The surface this binder covers lies near the amino terminus of a transcriptional regulator from a Candidatus Bathyarchaeota archaeon. A loop rich in charged residues leads into a beta strand, and beside that strand, helices present a largely hydrophobic face.

The target sequence is: METGRRDFNVKLTVRRNGLEIVVEAPVEKLLSELDSLAELFSKAVEKFSVKAQTAAGMVEEAEYPSIKPSRSTTGNLQALFSTAWGQTPRSLSEVSKALEVNGVPDSPSNVTVYLKRLVAKGFLRRILKEGKYYYYRIPEESG

We start from this 67-residue minibinder: SPDDDEIVEQEFELSNGDVLIFTYTKRSQRRELRRFFRAALRAFGSPENREQLQELARRFAIPLALQ

This is the structural model for those sequences.
């Protein structure tokens, strides 16, 4: 207590099965309560995870598709959105993360430009939801 | 120091899909951060991820914040 000249707040966020807990406190206080918080969170996750899993009915694969890297970001985006992963609407952050996981990162500004070009070409569709754009691939009109 | 208020965020995705995110400032003392990371990984980590949690603690939390 006396050793801390300033209170150093830290924040811990734990996300599990769609449930999230955020705790922000001075380090020493958080250290003393971590075991209790973890137990409480585990019980909450168990209780709500069954409900959320049933309600969602979807699988967050949490995994990004593997693509054959190309020298161009446009080529990498085309490869990403040619997988099943790309048929679900994806935000800029999800697309950027997918590129990063595949070892071909690019700036969000560049990715946005290329996504808009792919929409203009008809390769991707774009929807606006809650003020945010999402992108997905519709294969050539087969239906 | 001029950058003491810079916020640092570290994310650890565990093999079971759990995500732990640590947010702190650069003015935080390294020893206190190491204790915090280790304790949090132990308290919130699941038993099936023990080896992964130990590896993460070695690389990112316990010996050095970013080693």
């Amino acid at each position: 207590m006396e050793t801390g000249r300033r209170d150093f707040n830290v924040k811990l966020t734990v996300r599990r099965n769609g449930l999230e807990i955020v705790v922000e406190a001075p380090v020493e206080k958080l250290l003393s309560e971590l075991d209790s918080l973890a137990e409480l969170f585990s019980k909450a996750v168990e209780k709500f995870s069954v409900k959320a899993q049933t309600a969602a009915g979807m699988v967050e694969e949490a995994e990004y598709p593997s693509i054959k890297p190309s020298r161009s970001t446009t080529g990498n985006l085309q490869a990403l959105f040619s997988t099943a992963w790309g048929q679900t609407p994806r935000s800029l952050s999800e697309v950027s993360k997918a590129l990063e996981v595949n070892g071909v990162p690019d700036s969000p500004s560049n990715v946005t430009v290329y996504l808009k070009r792919l929409v203009a070409k008809g390769f991707l569709r774009r929807i606006l939801k809650e003020g945010k754009y999402y992108y997905y691939r519709i294969p050539e009109e087969s239906g | 120091s001029p950058d003491d208020d810079e916020i640092v965020e570290q994310e650890f995705e565990l093999s079971n899909g759990d995500v732990l995110i640590f947010t702190y400032t650069k003015r935080s003392q390294r020893r206190e951060l190491r204790r915090f990371f280790r304790a949090a990984l132990r308290a919130f980590g699941s038993p099936e991820n023990r080896e992964q949690l130990q590896e993460l603690a070695r690389r990112f939390a316990i010996p050095l914040a970013l080693q």

Nothing here was measured in the laboratory; structures and binding effects alike are computational predictions.

In the starting model, the binder's second strand pairs with the target's strand, with backbone hydrogen bonds from binder Val19, Ile21 and Thr23 to target Arg15, Thr13 and Lys11. The binder's first helix lays Phe36 and Phe44 against the hydrophobic face. Each step edits the running best and is compared with it.

We begin with p.Tyr24Phe + p.Glu32Val. Binder Tyr24, on the second strand, grazes target Val10, while Glu32, in the first helix, sits near the similarly charged target Glu28. The modelled interface deteriorates. The variant cannot be placed reliably, so we cannot tell which edit is responsible, only that removing a possible repulsion is not enough here.

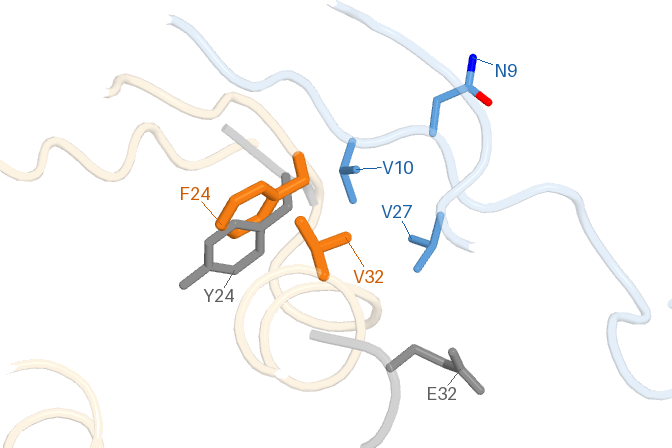
Binder edits p.Tyr24Phe + p.Glu32Val near target Asn9, Val10 and Val27, with old side chains gray, new ones orange and target residues blue. Throughout, dashed lines are the polar contacts of just the one model drawn; the text counts only contacts that most of the models share.

Next, p.Glu13Gly changes a residue of the binder's first strand that has no consistent target contact. It is predicted to be damaging, and the binding arrangement becomes uncertain. Contacts do not explain this, although flexible glycine may weaken the binder's own sheet.

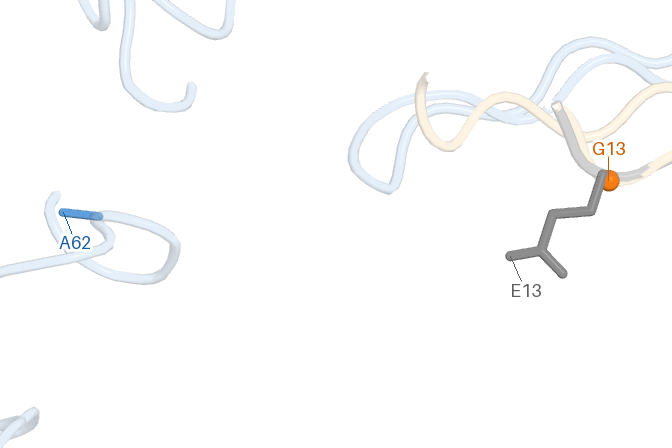
Binder edit p.Glu13Gly with target Ala62.

Consider p.Glu32Asp + p.Ala39Tyr, both in the first helix. Binder Glu32 neighbours target Glu28, and Ala39 lightly brushes target Leu31 and Leu34. The pair is predicted to destabilize the complex, leaving no dependable model. Aspartate retains the negative charge, and tyrosine may crowd a space that fits alanine.

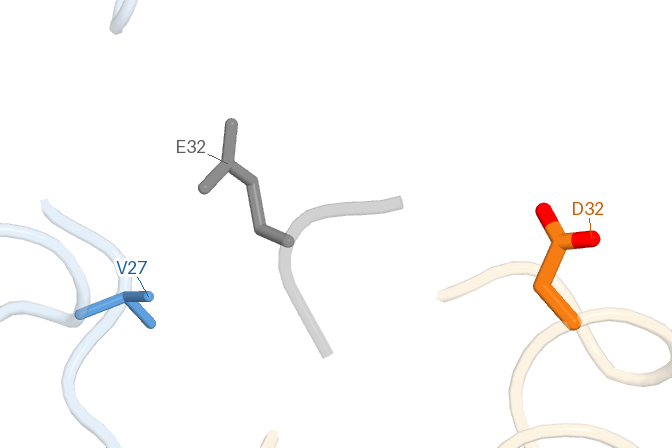
Binder edit p.Glu32Asp beside target Val27.

In p.Ile21His + p.Arg35Trp, binder Ile21 pairs with and rests against target Thr13, while Arg35 leans on target Leu31. The result is a deterioration of the modelled interface, with no clear placement. Histidine may suit the strand less than isoleucine does, or rigid tryptophan may fit poorly where arginine can bend.

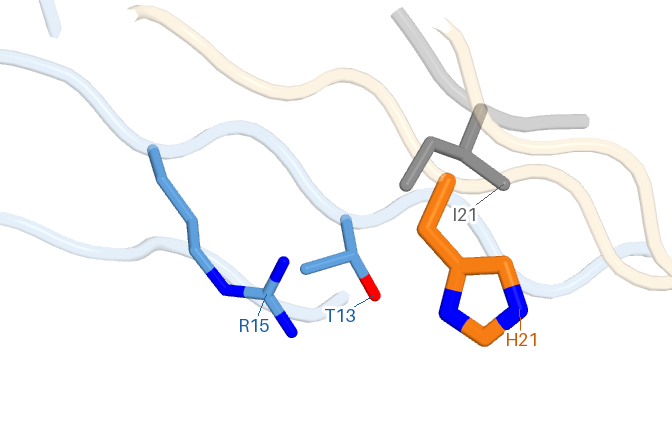
Binder edit p.Ile21His with target Thr13 and Arg15.

Now take p.Glu13Arg + p.Phe44Ala. Binder Glu13 has no regular partner, whereas Phe44 nestles among target Leu12, Val14, Leu37, Ala38 and Phe41. This step is predicted to be damaging. The new contacts are uncertain; an emptied hydrophobic pocket is a plausible cause, but the charge reversal may contribute.

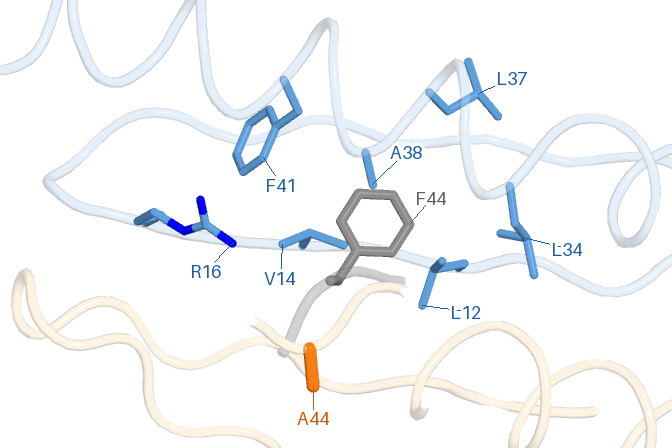
Binder edit p.Phe44Ala among target Leu12, Val14, Leu37, Ala38 and Phe41.

With p.Asp18Gln + p.Tyr24Phe, we are on the pairing strand, where binder Asp18 forms a salt bridge with target Arg16 and Tyr24 skims target Val10. The modelled interface deteriorates and its geometry is unresolved. Neutral glutamine cannot keep a salt bridge, which may matter, though that edit is not tested alone.

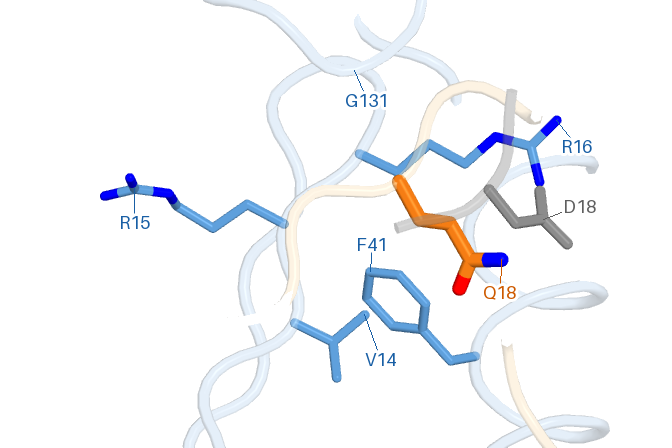
Binder edit p.Asp18Gln near target Val14, Arg15, Arg16 and Phe41.

What about p.Leu20Glu? Binder Leu20 lies against target Val14. The edit is predicted to destabilize the complex, and no trustworthy arrangement emerges. A carboxylate is probably costly to bury against a hydrophobic neighbour.

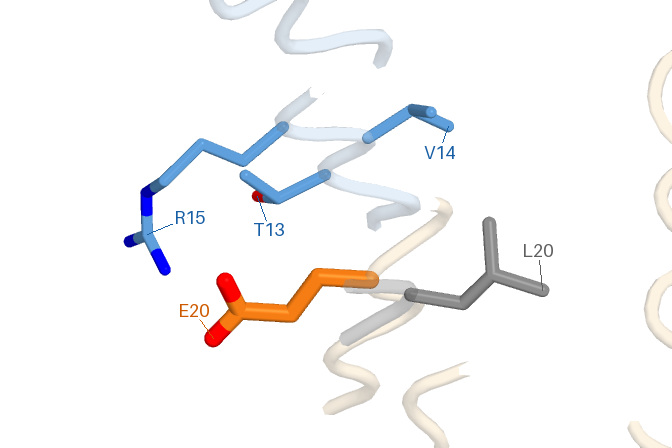
Binder edit p.Leu20Glu opposite target Thr13, Val14 and Arg15.

The step p.Tyr24Phe + p.Phe36His alters binder Tyr24, at the fringe of target Val10, and Phe36, which presses on target Val10, Leu12 and Leu30. Together they are predicted to be damaging, with no settled placement. A smaller, polar ring may suit this patch poorly. However, every variant carrying p.Tyr24Phe has lost ground, so that edit remains suspect too.

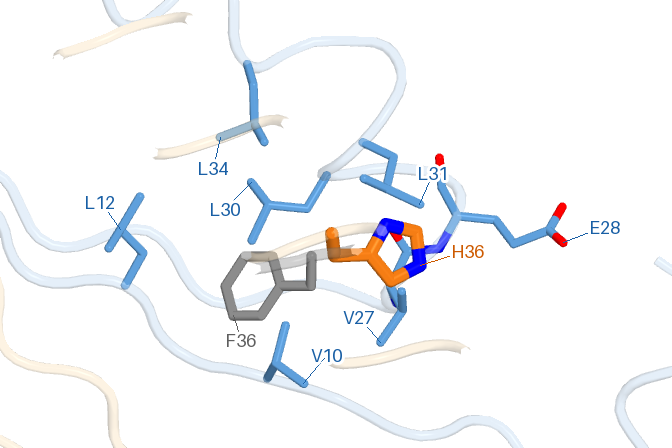
Binder edit p.Phe36His among target Val10, Leu12, Val27, Leu30 and Leu31.

In p.Phe22Pro, the edited binder residue lies mid-strand, touching target Leu12. The modelled interface deteriorates. No reliable contacts can be read, but proline lacks a backbone amide hydrogen and probably distorts the middle of the paired segment.

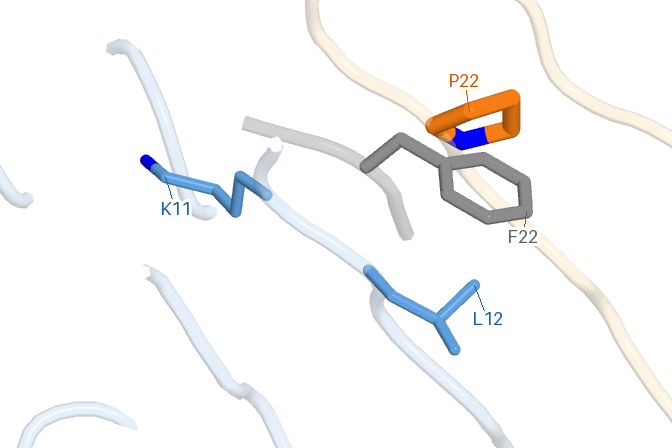
Binder edit p.Phe22Pro with target Lys11 and Leu12.

Back on the first helix, p.Ala43Trp replaces a methyl group that meets target Leu34. This is predicted to destabilize the complex. The binder's position becomes ill defined, perhaps because there is too little room for tryptophan between the helices.

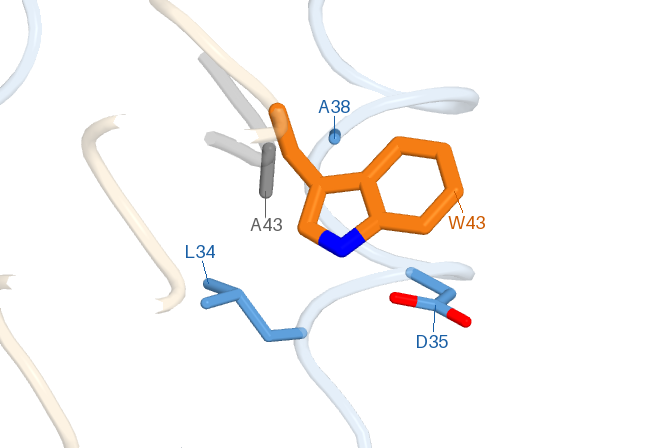
Binder edit p.Ala43Trp facing target Leu34, Asp35 and Ala38.

Then comes p.Thr23Lys + p.Arg27Met. Binder Thr23 pairs with and touches target Lys11, and Arg27, in the following loop, sits near the positive target Arg6. The combination is predicted to be damaging and yields no convincing arrangement. It may simply trade one repulsion for another, lysine against lysine.

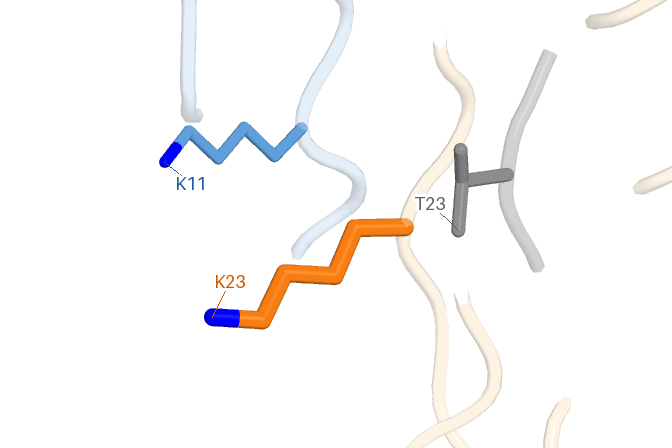
Binder edit p.Thr23Lys beside target Lys11.

Still working from the starting design, we turn to p.Pro63Leu. Binder Pro63, in the second helix, has no consistent target contact. The modelled interface improves greatly, and this becomes the running best. Leu63 has no regular target partner either, but the binder shifts: Leu33 reaches target Phe8, Phe36 gains target Val27 and Leu31, and Leu20 loses target Val14. Removing a helix-breaking proline may steady the fold that presents these residues.

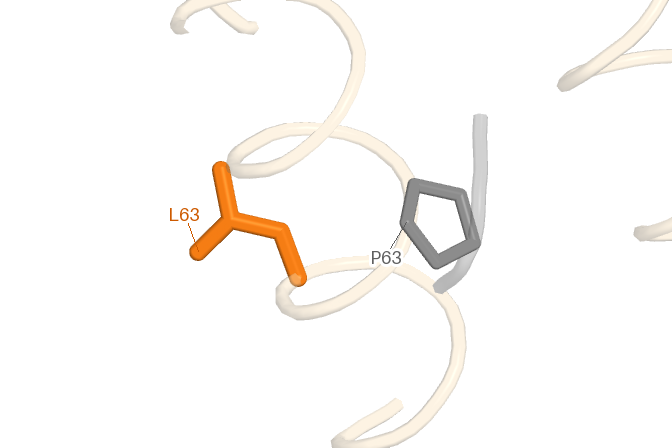
Binder edit p.Pro63Leu, with no target residue near enough to draw.

On that background comes p.Glu13Gln + p.Thr23Tyr. Binder Glu13 still lacks a steady partner, and Thr23 lies against target Lys11. The pair is predicted to destabilize the complex. Tyr23 keeps the backbone bond and packing, but binder Gln29 loses target Phe8, and Phe36 loses target Leu12 and Val27. Those losses may account for the decline, though neither edit can be singled out.

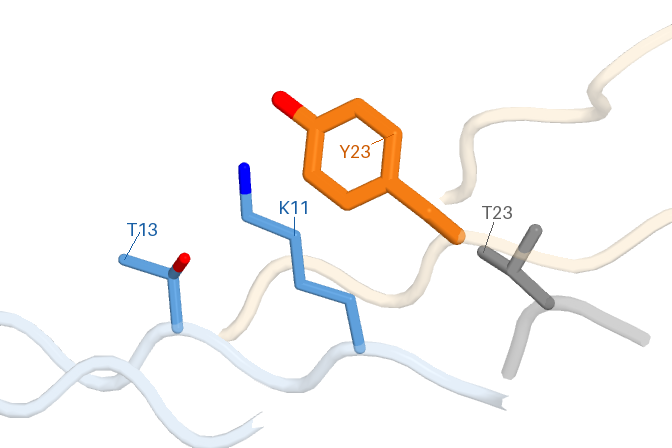
Binder edit p.Thr23Tyr with target Lys11 and Thr13.

Next is p.Thr25Pro + p.Glu32Ile. Binder Thr25, late in the second strand, makes no lasting contact; Glu32 now touches target Phe8 and remains near target Glu28. The step is predicted to be advantageous, and both edits are carried forward. Pro25 meets target Phe8, and Ile32 fits against target Arg6, Phe8 and Val27. Binder Arg27 and Gln29 gain backbone hydrogen bonds with target Arg5, as Gln29 exchanges target Phe8 for Glu2.

Nonpolar packing and reduced repulsion may together help settle the target's loop. Valine at position 32 accompanied a loss earlier, with a different partner edit and background, so hydrophobicity there is no guarantee.

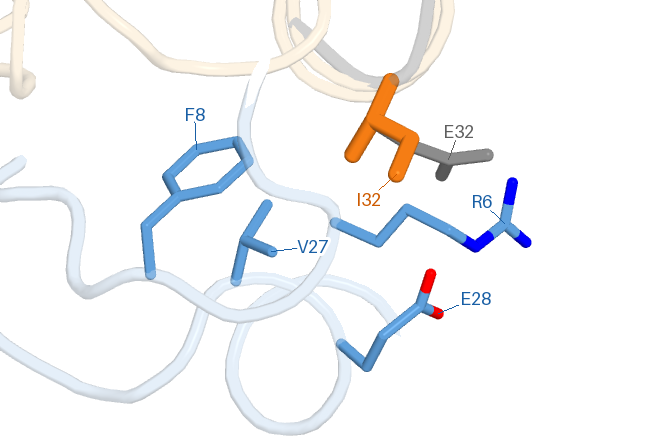
Binder edit p.Glu32Ile among target Arg6, Phe8, Val27 and Glu28.

With p.Thr23Glu, we revisit the binder threonine paired with target Lys11. The edit is predicted to be tolerated, with essentially no change, and is not kept. Glu23 preserves the backbone bond and packing but forms no salt bridge, suggesting that a nearby opposite charge is not sufficient.

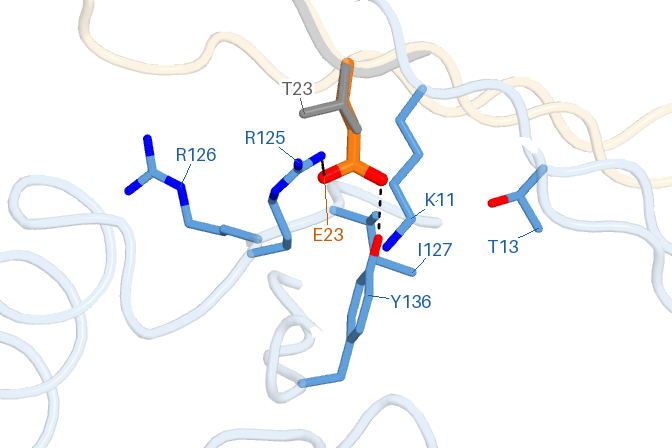
Binder edit p.Thr23Glu near target Lys11, Thr13, Arg125 and Arg126.

In p.Phe22Leu + p.Thr23Glu, that same edit opposite target Lys11 joins one at binder Phe22, which touched target Leu12 in the starting model. This pair is predicted to stabilize the complex and enters the running best. Leu22 only grazes target Val10 and Lys11, yet Glu23 now forms a salt bridge with that lysine, and binder Arg31 gains a backbone hydrogen bond to target Glu2. Since glutamate alone made little difference, leucine appears to matter, by itself or in partnership, perhaps by letting the strands settle differently.

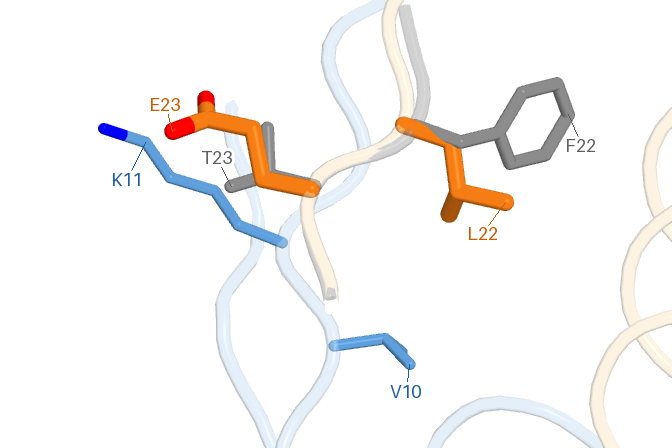
Binder edits p.Phe22Leu + p.Thr23Glu opposite target Val10 and Lys11.

Now consider p.Ser28Gln + p.Ala39Met. Binder Ser28, in the loop, rests on target Phe8, and Ala39 just reaches target Leu31 and Leu34. The modelled interface deteriorates sharply. Gln28 keeps its partner, Met39 meets target Leu34, and binder Arg42 gains a salt bridge with target Asp35. But the binder shifts, losing its backbone bonds to target Arg5 and the Gln29 contact with target Glu2. The added bulk may lever it away from the target's loop.

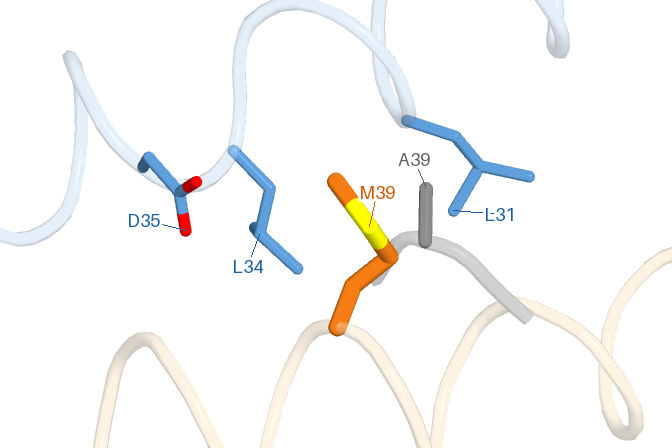
Binder edit p.Ala39Met facing target Leu31, Leu34 and Asp35.

In p.Leu22Lys + p.Arg35Ala, binder Leu22 has only glancing contact with target Val10 and Lys11, while Arg35 covers target Leu31. The step is predicted to be severely damaging, and no credible placement remains. Lysine may bring charge into a nonpolar environment, and alanine may leave target Leu31 uncovered; the two effects cannot be separated.

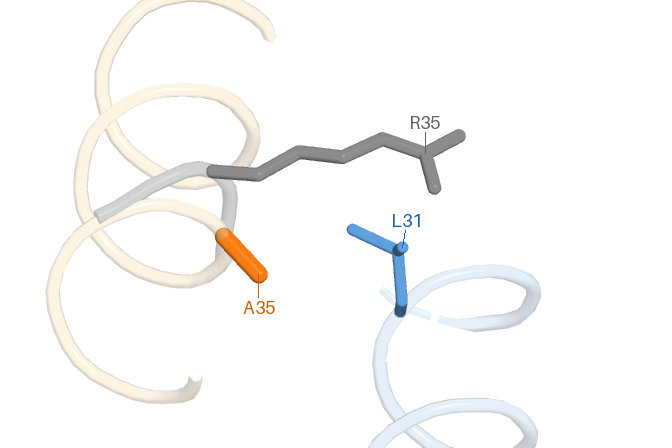
Binder edit p.Arg35Ala beside target Leu31.

The best design overall therefore carries p.Phe22Leu + p.Thr23Glu + p.Thr25Pro + p.Glu32Ile + p.Pro63Leu. Its modelled interface improves greatly on the start and is predicted with confidence.

Its sequence is: SPDDDEIVEQEFELSNGDVLILEYPKRSQRRILRRFFRAALRAFGSPENREQLQELARRFAILLALQ

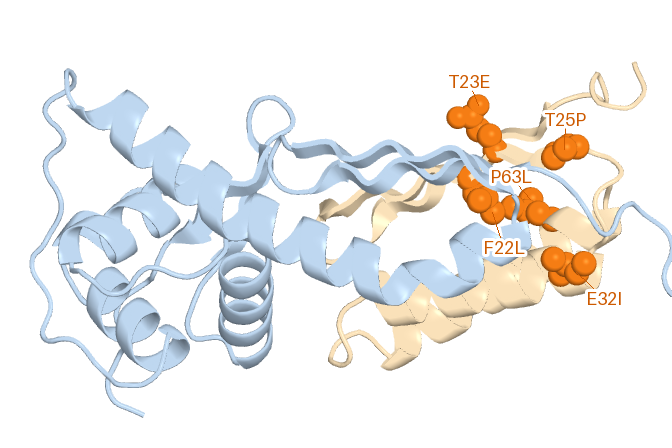
The whole final complex, with the target pale blue, the binder pale orange and side chains that differ from the start as orange spheres.

So what does this target want? The predictions favor a binder strand whose backbone at positions 19, 21 and 23 pairs with target Arg15, Thr13 and Lys11. Acidic Asp18 and Glu23 complement target Arg16 and Lys11, the latter bridge appearing alongside Leu22. Position 20 suits a nonpolar side chain, and in the final model Leu20 again touches target Val14.

Against the hydrophobic face, the favored design keeps the broad aromatic contacts of binder Phe36 and Phe44, the long Arg35 over target Leu31, and small alanines at 39, 40 and 43. Binder Pro25, Ser28, Ile32 and Leu33 surround target Phe8, while the loop and the start of the helix hydrogen-bond to target Arg5 and Glu2. Away from the interface, helix-friendly leucine at 63 gives the clearest predicted gain from a single edit.

The predictions argue against proline in the middle of the paired strand, an acid at 20, great bulk at 43 and glycine at 13. Less certainly, because the evidence comes from paired edits, they also discourage lysine at 22 or 23, enlarging Ala39, and giving up the side chains of binder Asp18, Arg35, Phe36 or Phe44.